Target, the AlpA family phage regulatory protein from Photobacterium: MTDKTFDISRHISWKTDSKKLIRKSALAKSYNVCVRTIDNRIKSSKLPSPIRRNERVVGWMEDTLAEWFKNNKDL

Starting minibinder: SPADEEAIIIIFAMLSYKGKKLEEAFKKSKKKFKRYRKKFIRKIKKAIKFVKKNRNKEALRKLEKLLKLAKA

A model of the two together, with the target as the first chain:
Amino acid sequence: MTDKTFDISRHISWKTDSKKLIRKSALAKSYNVCVRTIDNRIKSSKLPSPIRRNERVVGWMEDTLAEWFKNNKDL
Amino acid sequence: SPADEEAIIIIFAMLSYKGKKLEEAFKKSKKKFKRYRKKFIRKIKKAIKFVKKNRNKEALRKLEKLLKLAKA
């Protein structure tokens, strides 16, 4: 008998031992875009403000990005 | 590489959110479900391609299982 519930999300898990810093290049890889695209999205506020050190983008905490995904309507 | 490991974390986070949206669509709208499922499968296939290059066997196994479930 075919299951009529579609229960996919419980099969999508990836462990993280602690909060992870996600660098710009990693985010670019995850979107399959170049780093310049990530820079443009930062400038246009299509990504959350990154952590900076001496005016240099360091990256984002993982949970900041995850929360942004929930609140951003752009697919 | 460290960037590759970080990318895998984000890929799974994106898929997790998209998976929840797909489940919601299944309950509410066949039209949205078909559209979201197509996009979800496409994202999984791209993730598999990336992870094969990264040689992360655990991530690959999870993504291949996920692909089968999404196509069912």

All structures and binding effects here are computed, not measured.

Candidate 1 mutates binder phenylalanine 33 to leucine in helix 2, where the ring rests against target Phe6. Predicted verdict: a large loss against the starting design, which remains the running best. The variant cannot be placed reliably on the target. Leucine may be too small to replace a ring-to-ring contact.

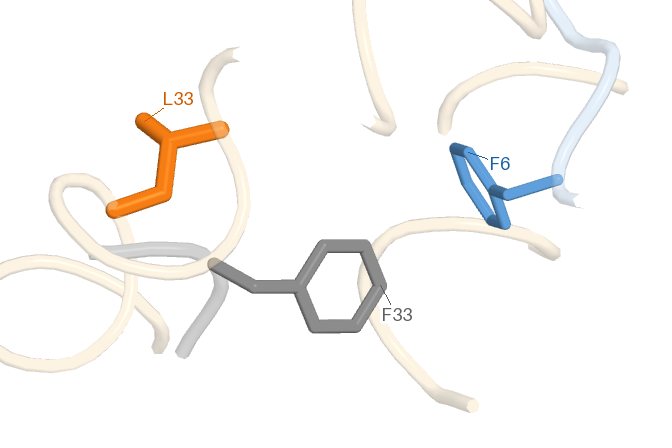
Phenylalanine 33 to leucine, overlaid on the earlier pose near target Phe6, with the old side chain gray, the new one orange and the target blue. Dashes in these pictures mark polar contacts in a single prediction; some don't hold up in repeat predictions, and the text doesn't count them.

Candidate 2 combines glutamate 6 to valine, lysine 20 to tyrosine, phenylalanine 40 to tryptophan and asparagine 56 to tyrosine. Binder Glu6 in helix 1 forms a salt bridge and a backbone hydrogen bond with target Arg23, and binder Phe40 in helix 2 covers target Ile8 and Ile12. The other two only graze the target. This variant is predicted to be a far weaker binder than the running best. No dependable complex emerges. Valine cannot keep the salt bridge, though any of the mutations could contribute.

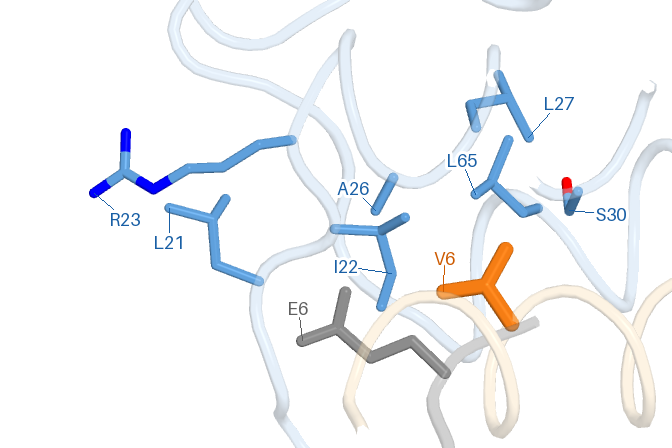
Glutamate 6 to valine, near target Ile22, Arg23 and Ala26.

Candidate 3 changes helix 1: leucine 15 to phenylalanine, tyrosine 17 to phenylalanine, glutamate 23 to proline and phenylalanine 26 to tryptophan. On the target, the old residues respectively brush Ile12, lie against Phe69 and Lys70, hydrogen-bond to Ile8 and Ser9, and cover Thr5 and Phe6. Compared with the running best, this binder shows a large loss of predicted affinity. Its placement is uncertain. Proline is a plausible cause, since it distorts helices and removes the hydrogen-bonding carboxylate.

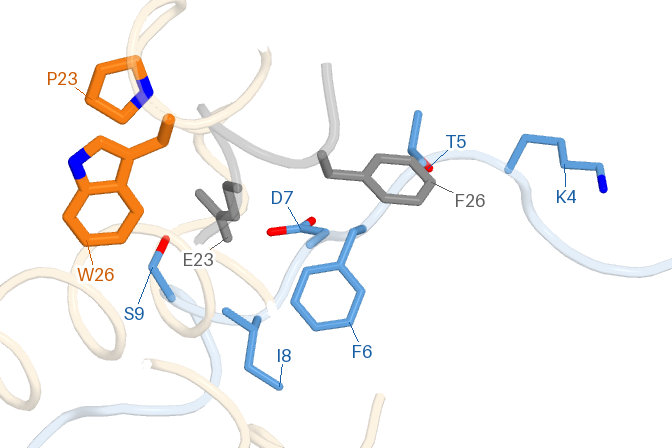
Glutamate 23 to proline and phenylalanine 26 to tryptophan, overlaid beside target Lys4 through Ser9.

Candidate 4 carries glutamate 6 to tyrosine, glutamate 23 to lysine, phenylalanine 26 to methionine and, in helix 3, glutamate 58 to aspartate. Their target partners include, in order, Arg23, Ser9, Phe6 and Trp14. This binder is expected to stick far worse than the running best. Its new contacts are unresolved, but losing the acids at binder positions 6 and 23 may remove polar anchors at both ends of helix 1.

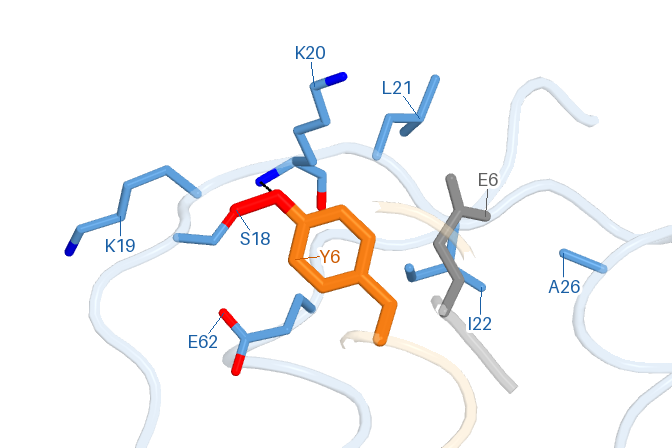
Glutamate 6 to tyrosine, near target Lys20, Ile22 and Glu62.

Candidate 5 pairs isoleucine 8 to threonine with isoleucine 11 to valine. These helix 1 residues touch target Trp14 and Ser30, respectively. Adding both should make predicted binding much weaker. No trustworthy pose results. Both mutations remove nonpolar surface, which may loosen the packing.

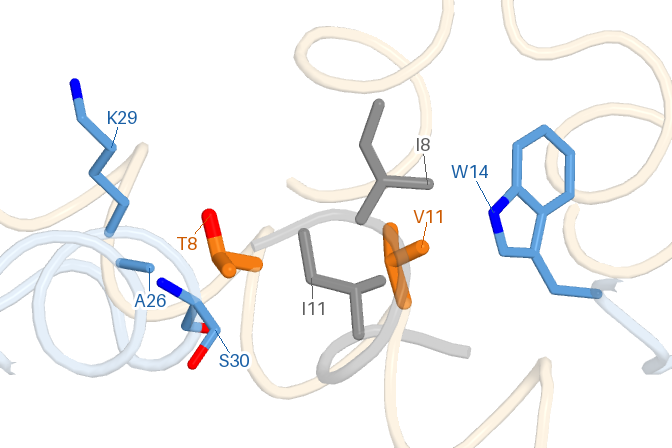
Isoleucine 8 to threonine and isoleucine 11 to valine, overlaid near target Trp14 and Ser30.

Candidate 6 brings alanine 3 to glycine, tyrosine 17 to histidine, phenylalanine 26 to isoleucine and glutamate 58 to glutamine. The old residues' target contacts include Lys29, Phe69, Phe6 and Trp14, respectively. Computed verdict: a large loss. The complex is poorly defined. Glycine may fray helix 1, and the smaller residues at 17 and 26 may cover the target's rings less well.

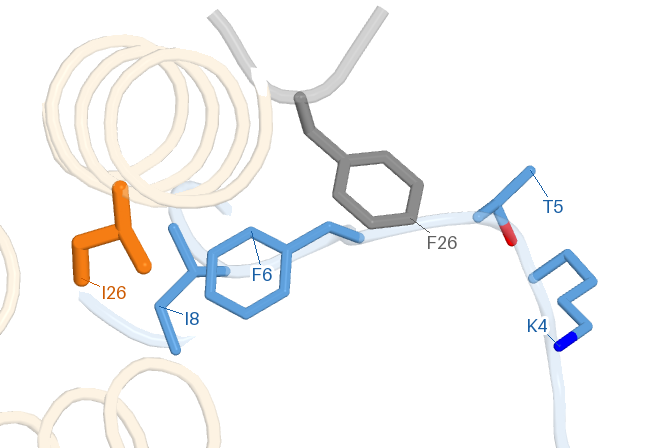
Phenylalanine 26 to isoleucine, overlaid near target Thr5 and Phe6.

Candidate 7 mutates lysine 46 to glutamine, at a helix 2 position with no persistent target contact. This variant is predicted to be a far stronger binder and becomes the running best. The glutamine also stays clear of the target, while binder Ser16 loses its packing against target Ile12. The contacts do not explain the gain.

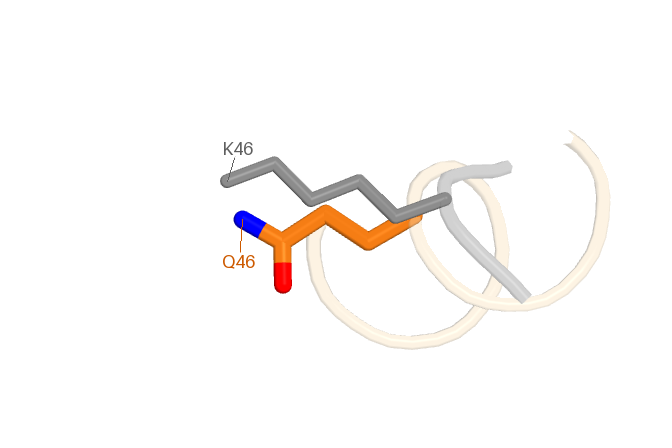
Lysine 46 to glutamine, with no target residue close enough to draw.

Candidate 8 changes leucine 22 to valine in helix 1, where the leucine leans on target Phe6. Compared with the running best, it shows a large loss of modelled affinity. No reliable pose is found. Valine is shorter and less suited to a helix, and either property could matter.

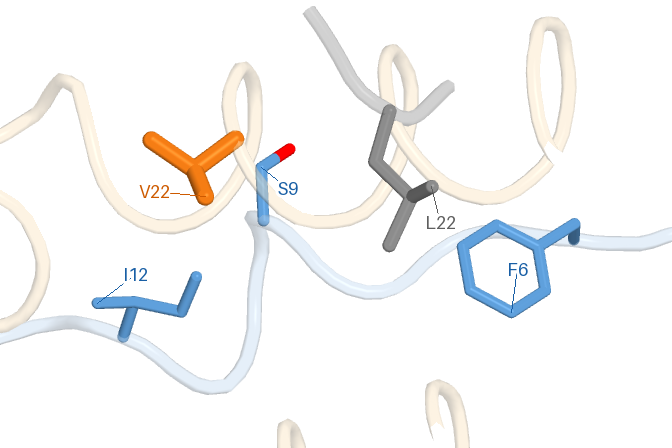
Leucine 22 to valine, overlaid near target Phe6, Ser9 and Ile12.

Candidate 9 shortens glutamate 23 to aspartate. The glutamate lies along target Phe6 through Ser9, near the like-charged Asp7, and hydrogen-bonds to that loop at Ile8 and Ser9. This binder is expected to stick far worse than the running best. Its position is unresolved. In this sequence context, the shorter acid may reach the loop poorly.

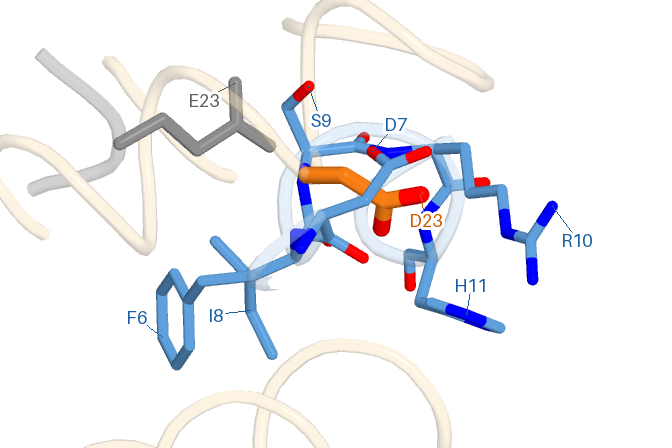
Glutamate 23 to aspartate, overlaid beside target Phe6 through His11.

Candidate 10 mutates lysine 21 to arginine in helix 1, where the lysine has no lasting target partner. Adding it should leave predicted binding about the same, and it is not kept. The arginine lies against target Lys73 and hydrogen-bonds to its backbone, while binder Phe12 leaves target Ile12. The two effects may cancel.

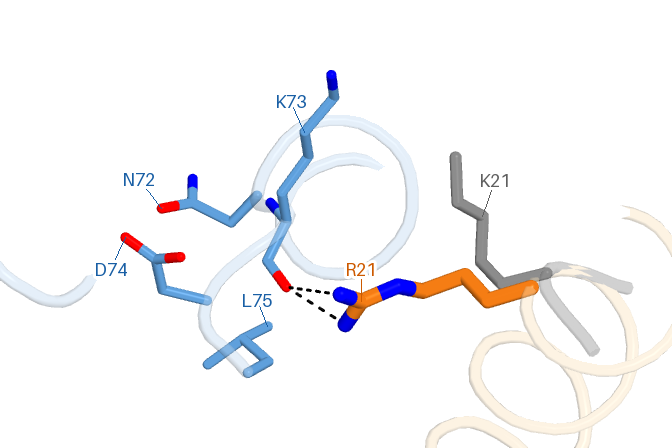
Lysine 21 to arginine, beside target Asn72 through Leu75.

Candidate 11 combines proline 2 to isoleucine, isoleucine 8 to leucine, methionine 14 to alanine and lysine 21 to arginine, all in helix 1. The proline grazes target Arg23, the isoleucine meets target Trp14, the methionine sits against target Ser30, Tyr31 and Phe69, and the lysine is free. Predicted verdict: a large loss. No clear binding mode remains. Alanine could leave a hollow beside the target's rings, though its effect is not isolated.

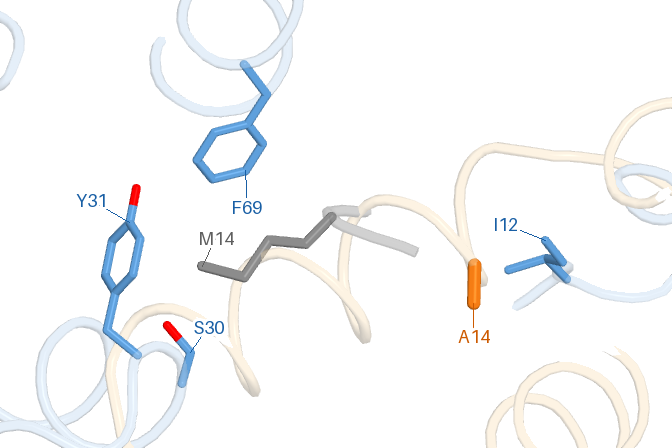
Methionine 14 to alanine, overlaid near target Ser30, Tyr31 and Phe69.

Candidate 12 carries isoleucine 9 to threonine, isoleucine 10 to valine, lysine 21 to arginine and glutamate 23 to aspartate. Binder Ile9 touches target Lys20 and Glu62, and binder Ile10 sits among target Ile22, Ser30, Leu65 and Phe69. The lysine is free, and the glutamate holds target Ile8 and Ser9. This variant is predicted to be a stronger binder, and all four mutations join the running best.

The threonine meets target Trp14 and Glu62, and the valine gives up only target Leu65. The arginine hydrogen-bonds to the backbone of target Phe69, Lys70 and Asn72, possibly capping that helix's end. Binder Leu15 and Leu66 gain target Ile12 and His11, respectively. The aspartate, costly alone, keeps the loop hydrogen bonds here, so its effect appears to depend on the accompanying mutations. No single one can take the credit.

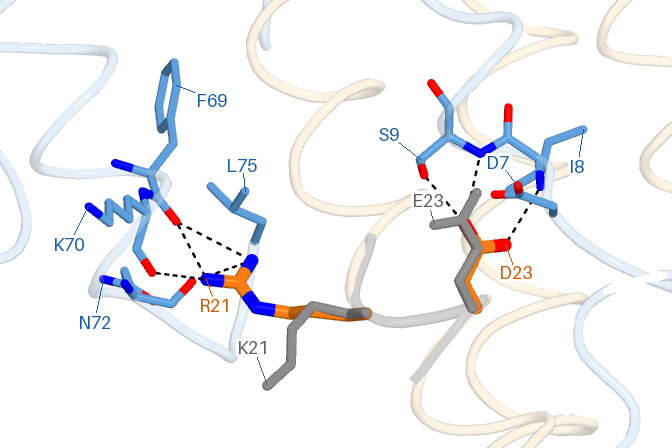
Glutamate 23 to aspartate and lysine 21 to arginine, with target Ile8, Ser9, Phe69, Lys70 and Asn72.

Candidate 13 mutates aspartate 4 to asparagine early in helix 1, where the acid forms a salt bridge with target Lys29. Compared with the running best, it shows a large loss of predicted affinity. The binder no longer settles into a clear pose. Asparagine has nearly the same shape, so the missing charge is the likely cause.

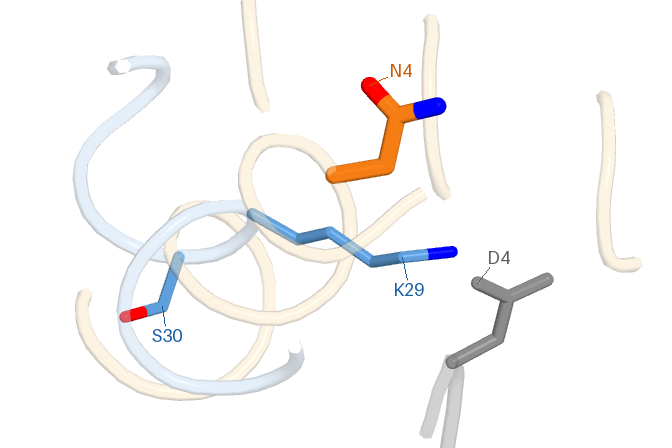
Aspartate 4 to asparagine, overlaid near target Lys29 and Ser30.

Candidate 14 brings alanine 7 to threonine, methionine 14 to leucine, phenylalanine 26 to tyrosine and alanine 70 to leucine. Binder Ala7 fits against target Ala26, Lys29 and Ser30, the methionine against target Ser30, Tyr31 and Phe69, and the phenylalanine against target Phe6. Binder Ala70 in helix 3 skims target Phe6 and Ile8. This binder is expected to stick far worse than the running best.

The new residues keep most of those partners, and binder Leu70 packs more fully. Binder Glu58 gains a salt bridge to target Lys15, but binder Asp4 and Phe50 both lose target Lys29. A bulkier residue 7 may displace that lysine.

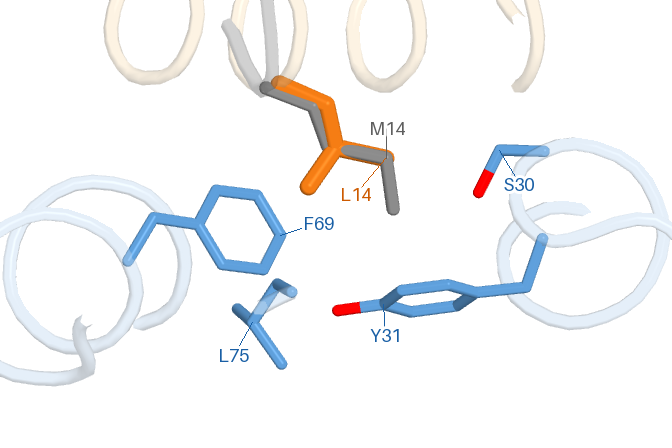
Methionine 14 to leucine, near target Ser30, Tyr31 and Phe69.

Candidate 15 pairs arginine 21 to tyrosine with asparagine 56 to glutamine. The arginine bonds to the target backbone at Phe69, Lys70 and Asn72, while the asparagine, in a loop, just reaches target Trp14. Adding both should make predicted binding much weaker. The new contacts cannot be read reliably. Tyrosine probably cannot reproduce arginine's spread of hydrogen bonds.

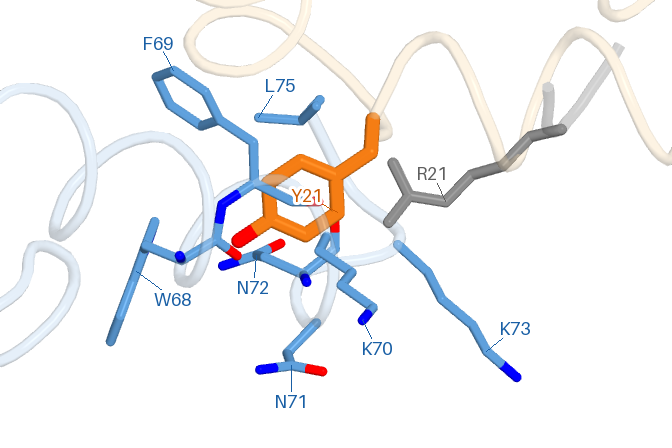
Arginine 21 to tyrosine, overlaid near target Phe69, Lys70 and Asn72.

Candidate 16 combines alanine 7 to valine, lysine 18 to tyrosine, lysine 20 to arginine and aspartate 23 to glutamate. On the target, these helix 1 residues respectively sit beside Lys29, hydrogen-bond to the Leu75 backbone, brush Ser9, and hold Ile8 and Ser9. Computed verdict: a large loss.

The tyrosine touches target Leu75 without the hydrogen bond, and new contacts form along the target's tail. However, binder Leu15 leaves target Ile12, and binder Asp4 loses its bridge to target Lys29. That bridge again breaks alongside a larger residue 7, which suggests crowding without proving it.

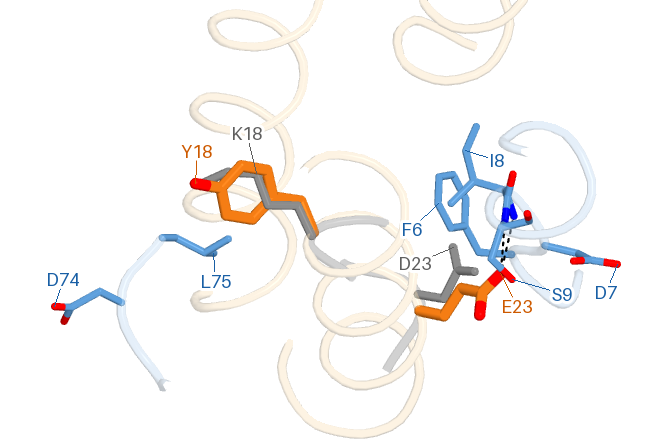
Aspartate 23 to glutamate and lysine 18 to tyrosine, with target Ile8, Ser9 and Leu75.

Candidate 17 carries glutamate 6 to aspartate, isoleucine 11 to threonine, arginine 21 to glutamate and leucine 66 to phenylalanine. The first three engage target Arg23, Ser30 and the backbone around Phe69, respectively. The leucine, in helix 3, meets target Ile8, His11 and Ile12. This variant is predicted to be a far weaker binder than the running best. No convincing complex forms. Among several possible causes, glutamate at 21 cannot donate hydrogen bonds to backbone carbonyls.

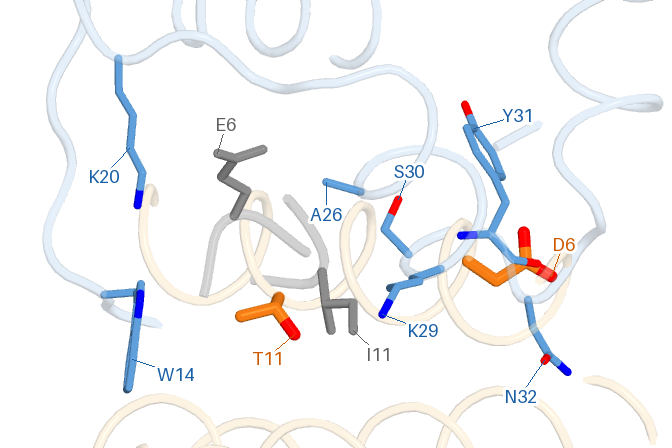
Glutamate 6 to aspartate and isoleucine 11 to threonine, overlaid near target Lys20, Ala26 and Ser30.

Candidate 18 pairs serine 16 to lysine with lysine 18 to alanine in helix 1. The serine lightly touches target Ser9 and Ile12, and the old lysine lies against target Leu75, bonding to its backbone. Compared with the running best, this binder shows a gain in predicted affinity, and both mutations are kept.

Binder Lys16 remains peripheral, and Ala18 keeps the packing without the hydrogen bond. In binder helix 2, Tyr36 now hydrogen-bonds to target Lys73, while Lys39 and Lys43 meet target Leu75. Binder Arg21 loses its bond to target Lys70. The smaller alanine may let the target's tail approach helix 2, though neither mutation is tested alone.

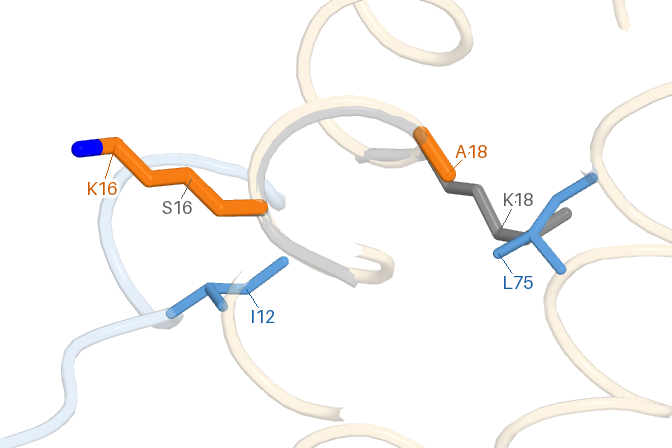
Lysine 18 to alanine and serine 16 to lysine, with target Ile12 and Leu75.

The overall best is candidate 18, predicted to bind far better than the start, with Thr9, Val10, Lys16, Ala18, Arg21, Asp23 and Gln46 as its new residues: SPADEEAITVIFAMLKYAGKRLDEAFKKSKKKFKRYRKKFIRKIKQAIKFVKKNRNKEALRKLEKLLKLAKA

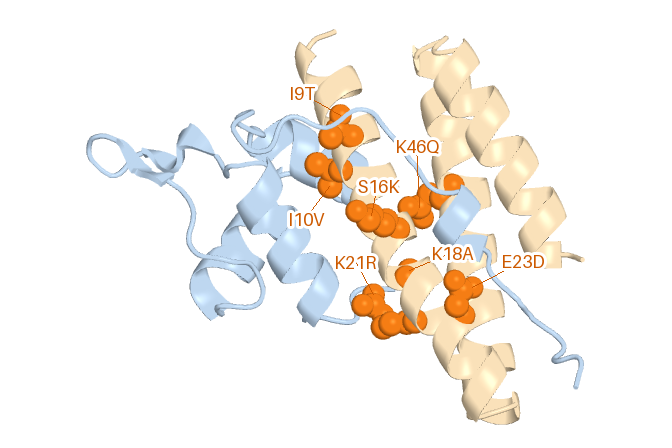
The final complex, with the target pale blue, the binder pale orange and side chains that differ from the start as orange spheres.

The predictions favor a binder whose first helix carries most of the interface, with polar anchors around a nonpolar middle. At one end, binder Asp4 and Glu6 pair with target Lys29 and Arg23, and the evidence for needing a charge is clearest at Asp4. At the other, binder Arg21 and an acid at 23 hydrogen-bond to the target backbone. Arginine alone brings no gain, and the preferred length of the acid depends on context.

Between these anchors, the favored designs keep a small alanine at binder position 7 and nonpolar side chains at 8, 10, 11 and 14, with Tyr17 against target Phe69. Binder Leu22, Phe26 and Phe33 surround target Phe6, while binder Phe40 and Leu66 cover target Ile12. Glutamine at 46 is also favored, for reasons the contacts do not reveal.

The predictions argue most directly against neutralizing binder Asp4 or shrinking binder Leu22 or Phe33. Less certainly, because these mutations come in groups, they disfavor enlarging binder Ala7, replacing Glu6, Met14, Arg21 or Phe26, and removing the acid at 23.